# Mutating a nanobody against a Bacteroidales polyketide cyclase / dehydrase

The target was a Bacteroidales protein annotated as polyketide cyclase / dehydrase and lipid transport.

Target sequence, possibly a single domain: MSTFKSDERSISASLATVYGRLSDTEGLQRLADGIPAELKEKADIRIDGDNFTLSTPQVGDISFKVSKRVPNERIRLETTSSPLPFSIDIALSAENESETKIRVETKIELNPIIKPMISKPIQNMTDKFAEFLATIQY

Starting nanobody, numbered sequentially rather than by an antibody scheme: QVQLVETGGGLVQAGGSLRLSCATSGFTFSAYAMGWYRQAPGKERELVASIFPGGLAAYADSVKGRFTISRDNAKNTISLEMNSLKPDDTAVYYCNILANSSGAKLNWGQGTQVTVSS

Modelled complex:
Amino acid sequence: MSTFKSDERSISASLATVYGRLSDTEGLQRLADGIPAELKEKADIRIDGDNFTLSTPQVGDISFKVSKRVPNERIRLETTSSPLPFSIDIALSAENESETKIRVETKIELNPIIKPMISKPIQNMTDKFAEFLATIQY
Amino acid sequence: QVQLVETGGGLVQAGGSLRLSCATSGFTFSAYAMGWYRQAPGKERELVASIFPGGLAAYADSVKGRFTISRDNAKNTISLEMNSLKPDDTAVYYCNILANSSGAKLNWGQGTQVTVSS
């Protein structure tokens, strides 16, 4: 199991507000909006309820959904169909009553021959997703 | 019923070539990343080549440049073209899915023996 972590980033909104915006009925769309632009150029993206699918020409189709909501602590996305299963945790904690810390963690099992090809892209996507989440309007 | 059937092994001299084939059935082949594994006597089974549904491939350093993995999603097959074979390539070769994907766990086939003489 390999884990890729972003830096912690601060959000000028309370923990309850940040969690609420990311976990409500529009939350999946907000998370999908954080997909890096270079990936969006090379992939079709579809959203259907709690699921979304990336269709890529080289890797294939990746579908995933919100699999866990821990109030004011964590939102987990997990693959429901993927050539390489993975999960993404959005970890939240209070900095103070009006500021929230956010970190993104990606967990994936990598074998030795794929790991060198994929590790840097995964770390970069993890970092960019955290950067995006810190910049959206809460 | 899920089946993985490896063929194409044999005895060859060092520097020779072989082409392995894997016929699969009983699962949605086109959704999975597939791999060729090998196991020499007294060693753990190791992944040597992998291929994604869309054709992206990766190789172990020990076989890079000598082995080529390919797949035919319409026929549910994968192949391994092995060139410049070395005695260290001697092993039983197996195909399987690359990762333990959600809801899928496949038993190993019988494999196909590759023996490379010096």

However plausible, the structures and binding effects described here were computed, not measured.

## Design 1: A99S

Serine replaced the binder's A99, a CDR3 residue that only grazed target L84 and P85. The mutation was predicted to be tolerated, without benefit, so the starting sequence remained the working design. S99 settled against target P85 and binder L98 reached target L84, but these contacts apparently added little.

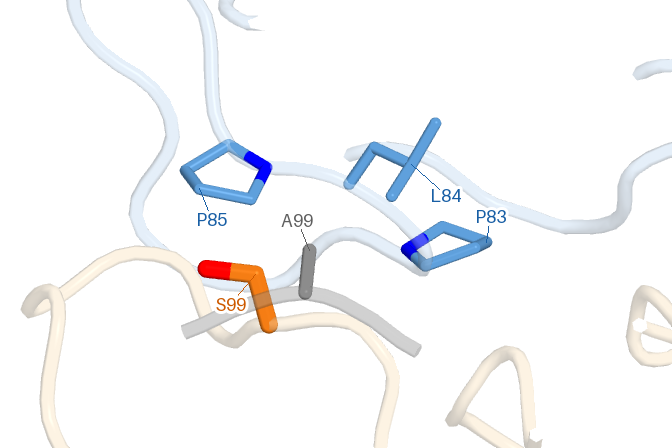
A99S beside target P83, L84 and P85, with the old side chain in gray, the new one in orange and target residues in blue. These views use one predicted model apiece and draw its polar contacts as dashes; the description keeps to bonds found in a majority of the models.

## Design 2: F52I

In CDR2, F52 lay against target V59, P83 and L84, and was changed to isoleucine. This design was predicted to bind far more weakly and was dropped. It could not be placed reliably on the target. Isoleucine is also hydrophobic, so what was missing was probably the ring's broad, flat surface.

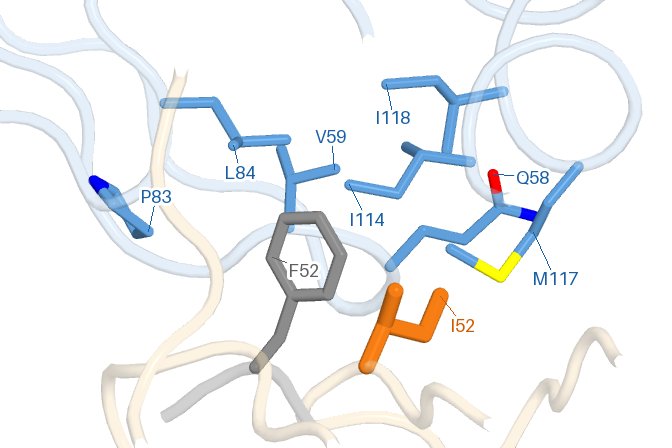
F52I with nearby target residues, including V59, P83 and L84.

## Design 3: Y59M

Y59 in CDR2, which brushed target I113, became methionine. The change was predicted to boost binding and entered the working design. M59 made equally scant contact with I113, although binder L98 now rested on target L84. That contact had brought no benefit with A99S, so the gain had no clear structural explanation.

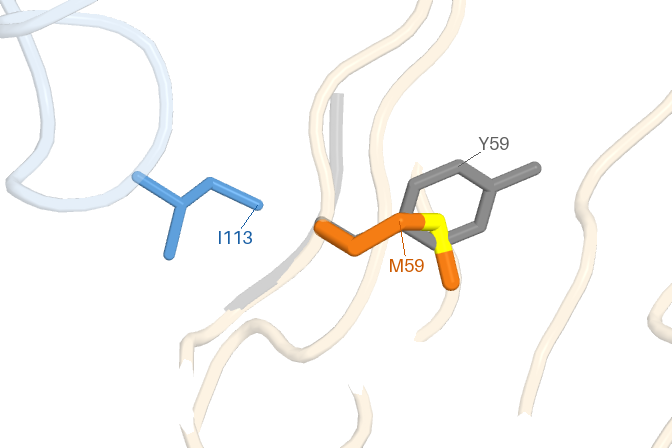
Y59M near target I113.

## Design 4: L56A

The binder's L56, in CDR2, leaned on target Q58 and M117. Trimming it to alanine was predicted to diminish binding, and leucine stayed. A56 still touched Q58 and made a backbone hydrogen bond with it, but neither it nor binder A58 reached target M117. The lost hydrophobic surface may have contributed.

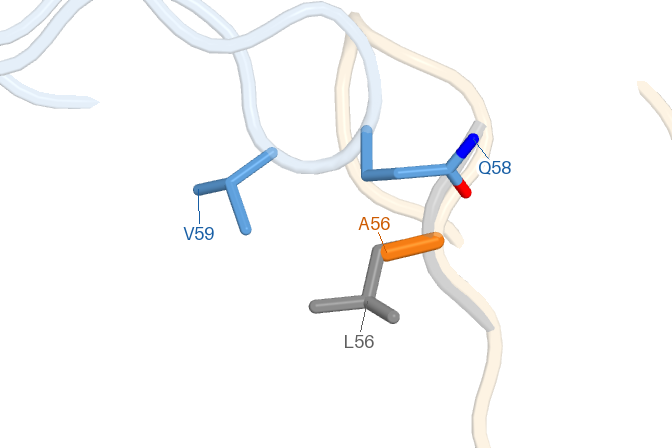
L56A beside target Q58 and V59, with the old binder superimposed on the new pose.

## Design 5: A58L

Leucine replaced A58, a small CDR2 residue in contact with target I114 and M117. The result was predicted to bind more tightly and became the working design.

L58 met target M117 and P121, and the nanobody shifted. In its framework, Y37 gained target I113, while L47 exchanged target N111 for I114 and M117. Binder A33 left target P83, and binder L56 left M117. The larger side chain probably fitted the target's hydrophobic helix better, though the new framework packing may also have mattered.

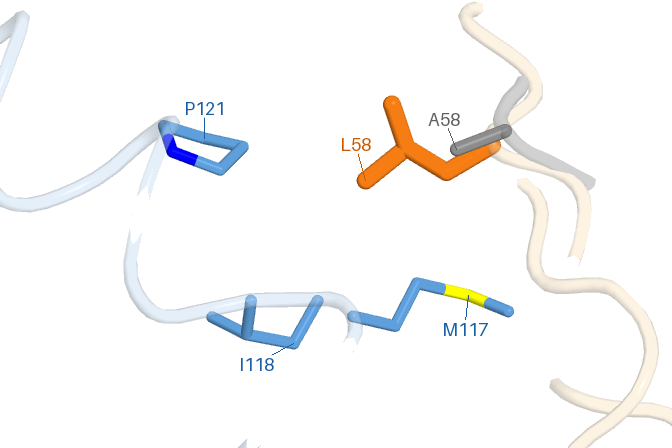
A58L beside target M117, I118 and P121, with the old binder superimposed on the new pose.

## Design 6: N100S

N100 in CDR3, at the fringe of target P85, was shortened to serine. Binding was predicted to be essentially unchanged, and the mutation was not kept. S100 had no persistent contact with the target, suggesting that the asparagine had contributed little.

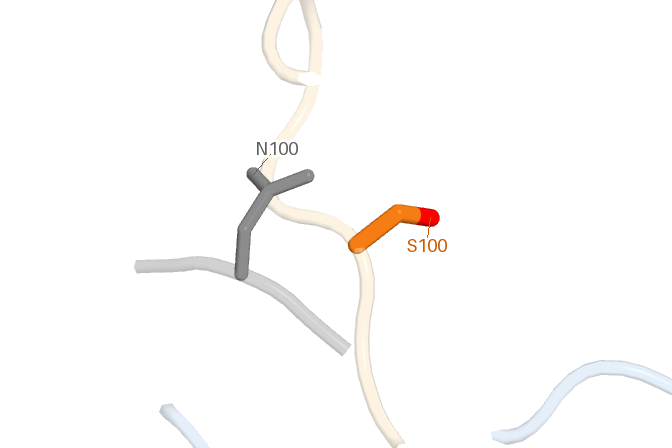
N100S, with no target residue near enough to show.

## Design 7: F52I with A58L and Y59M

Binder F52, still lying on target V59, P83 and L84, was replaced by isoleucine in this newer background. The mutation was predicted to be severely damaging and was discarded. Again no dependable pose emerged, so the gains elsewhere in CDR2 apparently could not compensate for losing the ring.

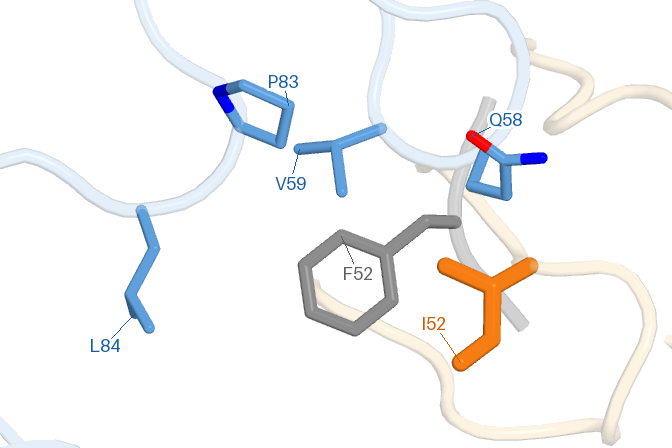
F52I among target Q58, V59, P83 and L84.

## Design 8: M59Y

Binder M59, now just skimming target M117, was returned to tyrosine. The reversion was predicted to be neutral, and the working design kept methionine. Y59 had the same marginal contact, suggesting that methionine's earlier advantage depended on the surrounding sequence or pose.

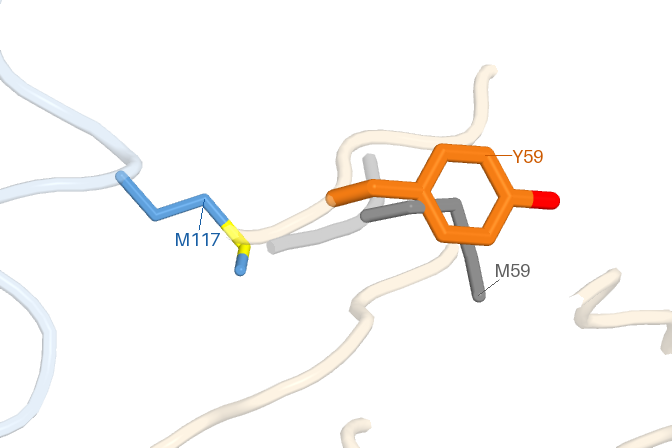
M59Y near target M117.

## Design 9: F52W

Tryptophan took the place of binder F52 against target V59, P83 and L84. It was predicted to be tolerated, but offered no advantage and was not adopted. W52 kept those partners; elsewhere, binder N100 hydrogen-bonded to the backbone of target E109, and binder L98 lost target L84. Set beside the isoleucine results, this pointed to a preference for an aromatic face.

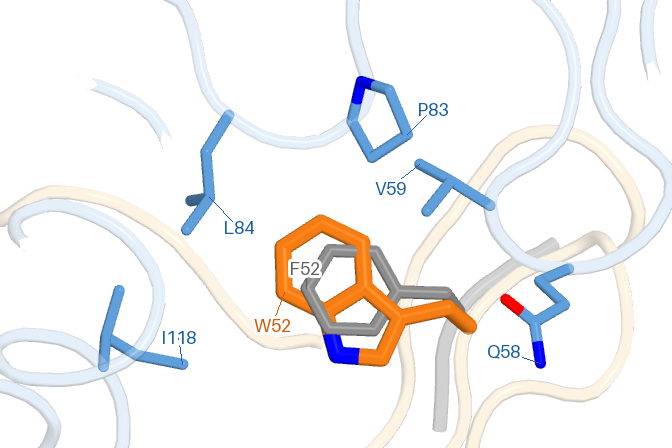
F52W among target Q58, V59, P83, L84 and I118.

## Design 10: L56V

Binder L56, which rested on target Q58 and shared a backbone hydrogen bond with it, became valine. This design was predicted to bind more weakly and was set aside. Both interactions survived, so the contacts did not explain the loss. As with alanine, a shorter side chain may have covered the target loop less well.

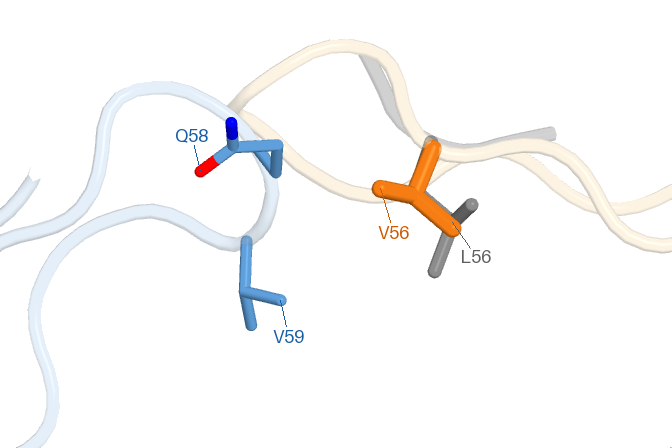
L56V beside target Q58 and V59.

## Design 11: S102P

Proline replaced S102, a CDR3 residue with no lasting target contact. The mutation was predicted to be advantageous and joined A58L and Y59M in the working design. P102 did not engage the target either, but binder A33 regained its packing against target P83 and formed a backbone hydrogen bond with it. Proline restricts the backbone, so it may have acted indirectly by steadying CDR3 and its neighbours.

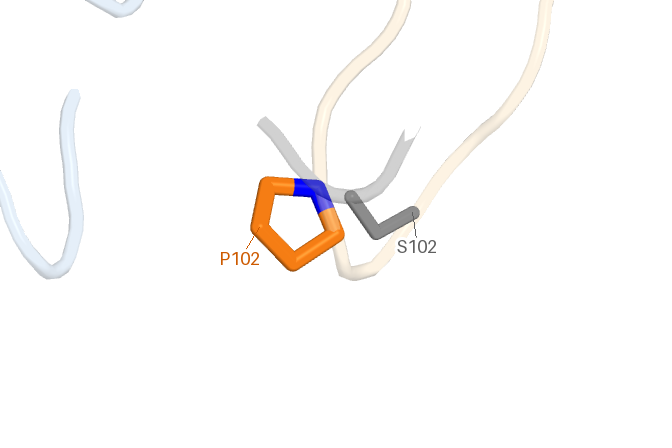
S102P, with no target residue close enough to draw.

## Design 12: A33Y

A33 in CDR1, held against target P83 by packing and that backbone hydrogen bond, was enlarged to tyrosine. This was predicted to diminish binding, so alanine remained. Y33 spread across target P83, L84 and I118, while binder N100 reached target L84 and bonded to the backbone of E109. The hydrogen bond to P83 disappeared, however, perhaps because the ring kept the two backbones apart.

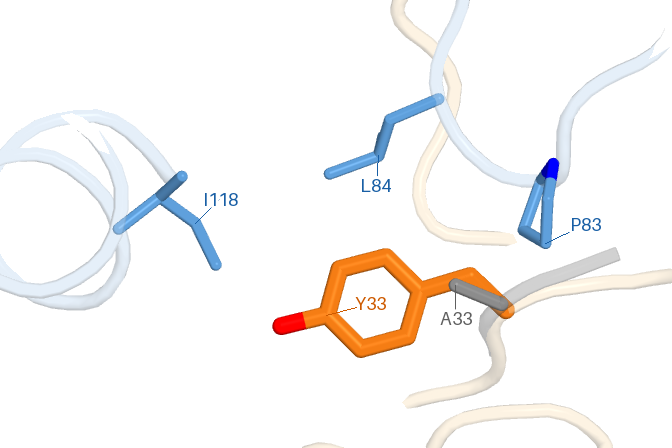
A33Y beside target P83, L84 and I118.

## Design 13: N100R

Arginine was substituted for binder N100, which only brushed target P85. The design was predicted to bind much more weakly and went no further. Yet R100 formed a salt bridge with target E109, and binder A99 gained contact with target L84. These additions did not account for the result; possibly desolvating and ordering the long, charged side chain cost more than the ion pair returned.

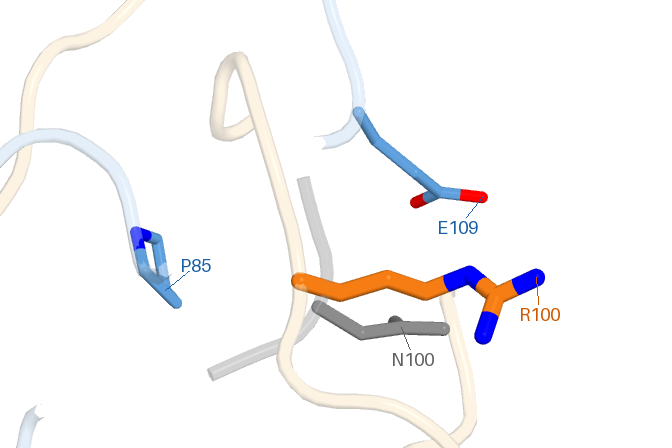
N100R near target P85 and E109, with the old binder superimposed on the new pose.

## Design 14: S50I

S50 in CDR2 made only glancing contact with target M117 and I118. Changing it to isoleucine was predicted to be highly damaging, and serine was retained. I50 did pack against M117, and no other packing was lost, so the cause was unclear. A bulky, branched residue may have crowded this part of the interface.

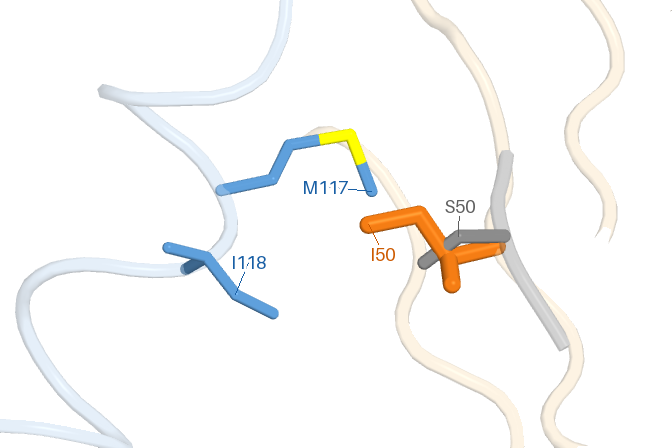
S50I beside target M117 and I118.

## Design 15: M59Y with S102P

With P102 now present, binder M59, still at the edge of target M117, was again reverted to tyrosine. This time the change was predicted to diminish binding, and methionine stayed. Y59 grazed M117 just as methionine had. Across backgrounds, methionine thus matched or beat tyrosine, for reasons the contacts did not reveal.

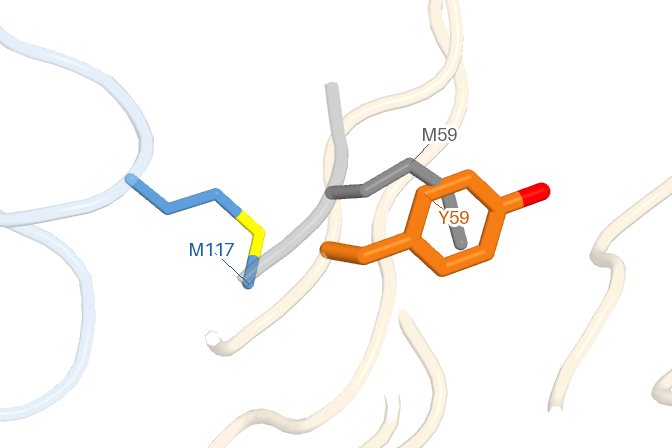
M59Y alongside target M117.

## Design 16: L58M

Binder L58, seated on target M117, became methionine. The swap was predicted to leave binding much as it was, and the working design kept leucine. M58 extended to target I118 and P121 as well as M117. Either sizeable hydrophobic side chain seemed sufficient for this helix.

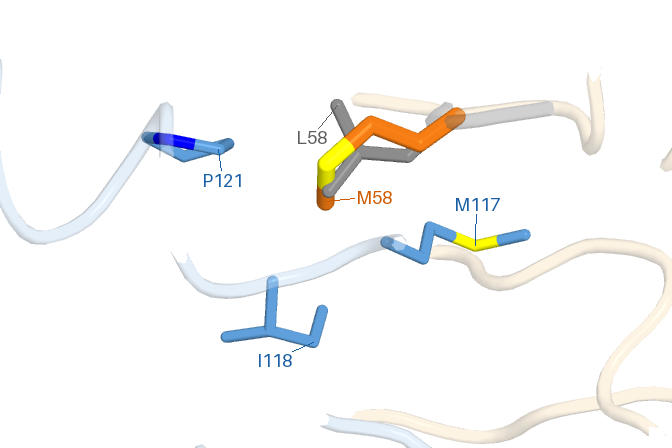
L58M beside target M117, I118 and P121.

## Design 17: Y32R

In CDR1, Y32 lightly touched target S82 and P83. Its replacement by arginine was predicted to be damaging and was not carried forward. R32 only skirted target S82, P83 and P85, while the nanobody moved and its L47 lost target M117. The charge found no partner on this uncharged stretch, and the shift probably weakened the framework packing.

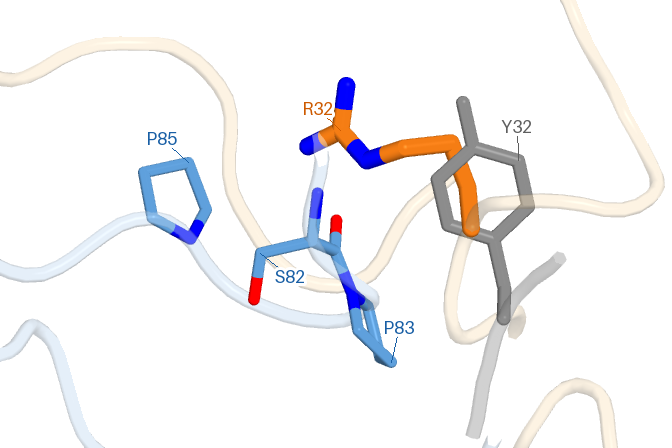
Y32R near target S82, P83 and P85.

## Design 18: L56Q

Glutamine replaced binder L56, which still lay against target Q58 with their backbones hydrogen-bonded. The mutation was predicted to diminish binding sharply and was rejected.

Q56 preserved both interactions. Binder A99 gained a backbone hydrogen bond to target N111, and binder N100 touched target L84 and bonded to the backbone of E109, but binder A33 lost its hydrogen bond to target P83. Together with alanine and valine, glutamine suggested that this position needed both leucine's reach and its nonpolar character.

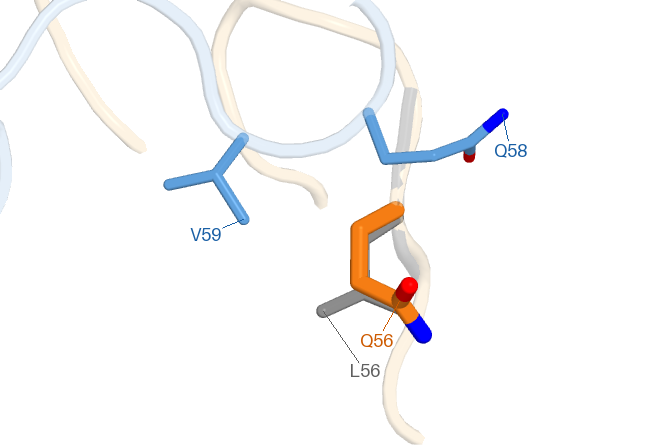
L56Q beside target Q58 and V59.

## The design carrying A58L, Y59M and S102P

Design 11 was the best overall. It was predicted to bind far more tightly than the starting nanobody, and its interface was modelled with confidence.

Its sequence: QVQLVETGGGLVQAGGSLRLSCATSGFTFSAYAMGWYRQAPGKERELVASIFPGGLALMADSVKGRFTISRDNAKNTISLEMNSLKPDDTAVYYCNILANSPGAKLNWGQGTQVTVSS

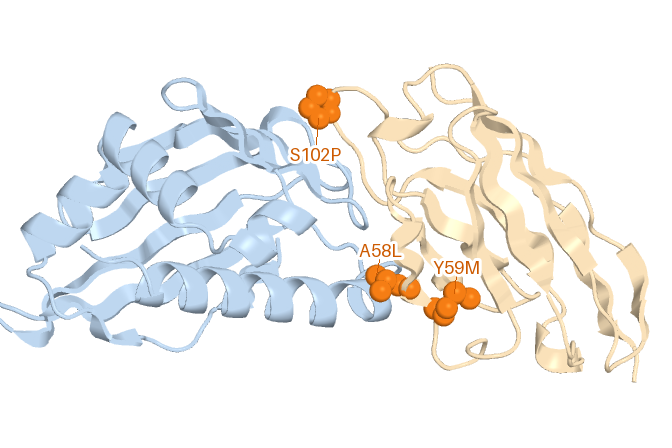
The whole complex, with the target in pale blue, the binder in pale orange and the A58L, Y59M and S102P side chains as orange spheres.

## What the predictions favored

The predictions favored a mostly hydrophobic interface secured by backbone hydrogen bonds. An aromatic residue at binder position 52, phenylalanine or tryptophan, covered target V59 and P83, with binder P53 also against P83. The backbone of binder G54, G55 and L56 bonded to that of target Q58, and leucine was the best side chain tried at 56. A small alanine at binder position 33 allowed backbone pairing with target P83.

Target M117 suited leucine or methionine at binder position 58. Binder Y37, L47 and L98, which were never varied, together covered target L84, I113, I114, M117 and I118. Proline at binder position 102 and, depending on background, methionine at 59 were favored despite little or no direct contact.

On the binder, the predictions argued against losing the ring at 52, shortening L56 or making it polar, adding bulk at 33 or 50, and placing arginine at 32 or 100. Extra contacts, even a salt bridge, were no assurance of tighter predicted binding.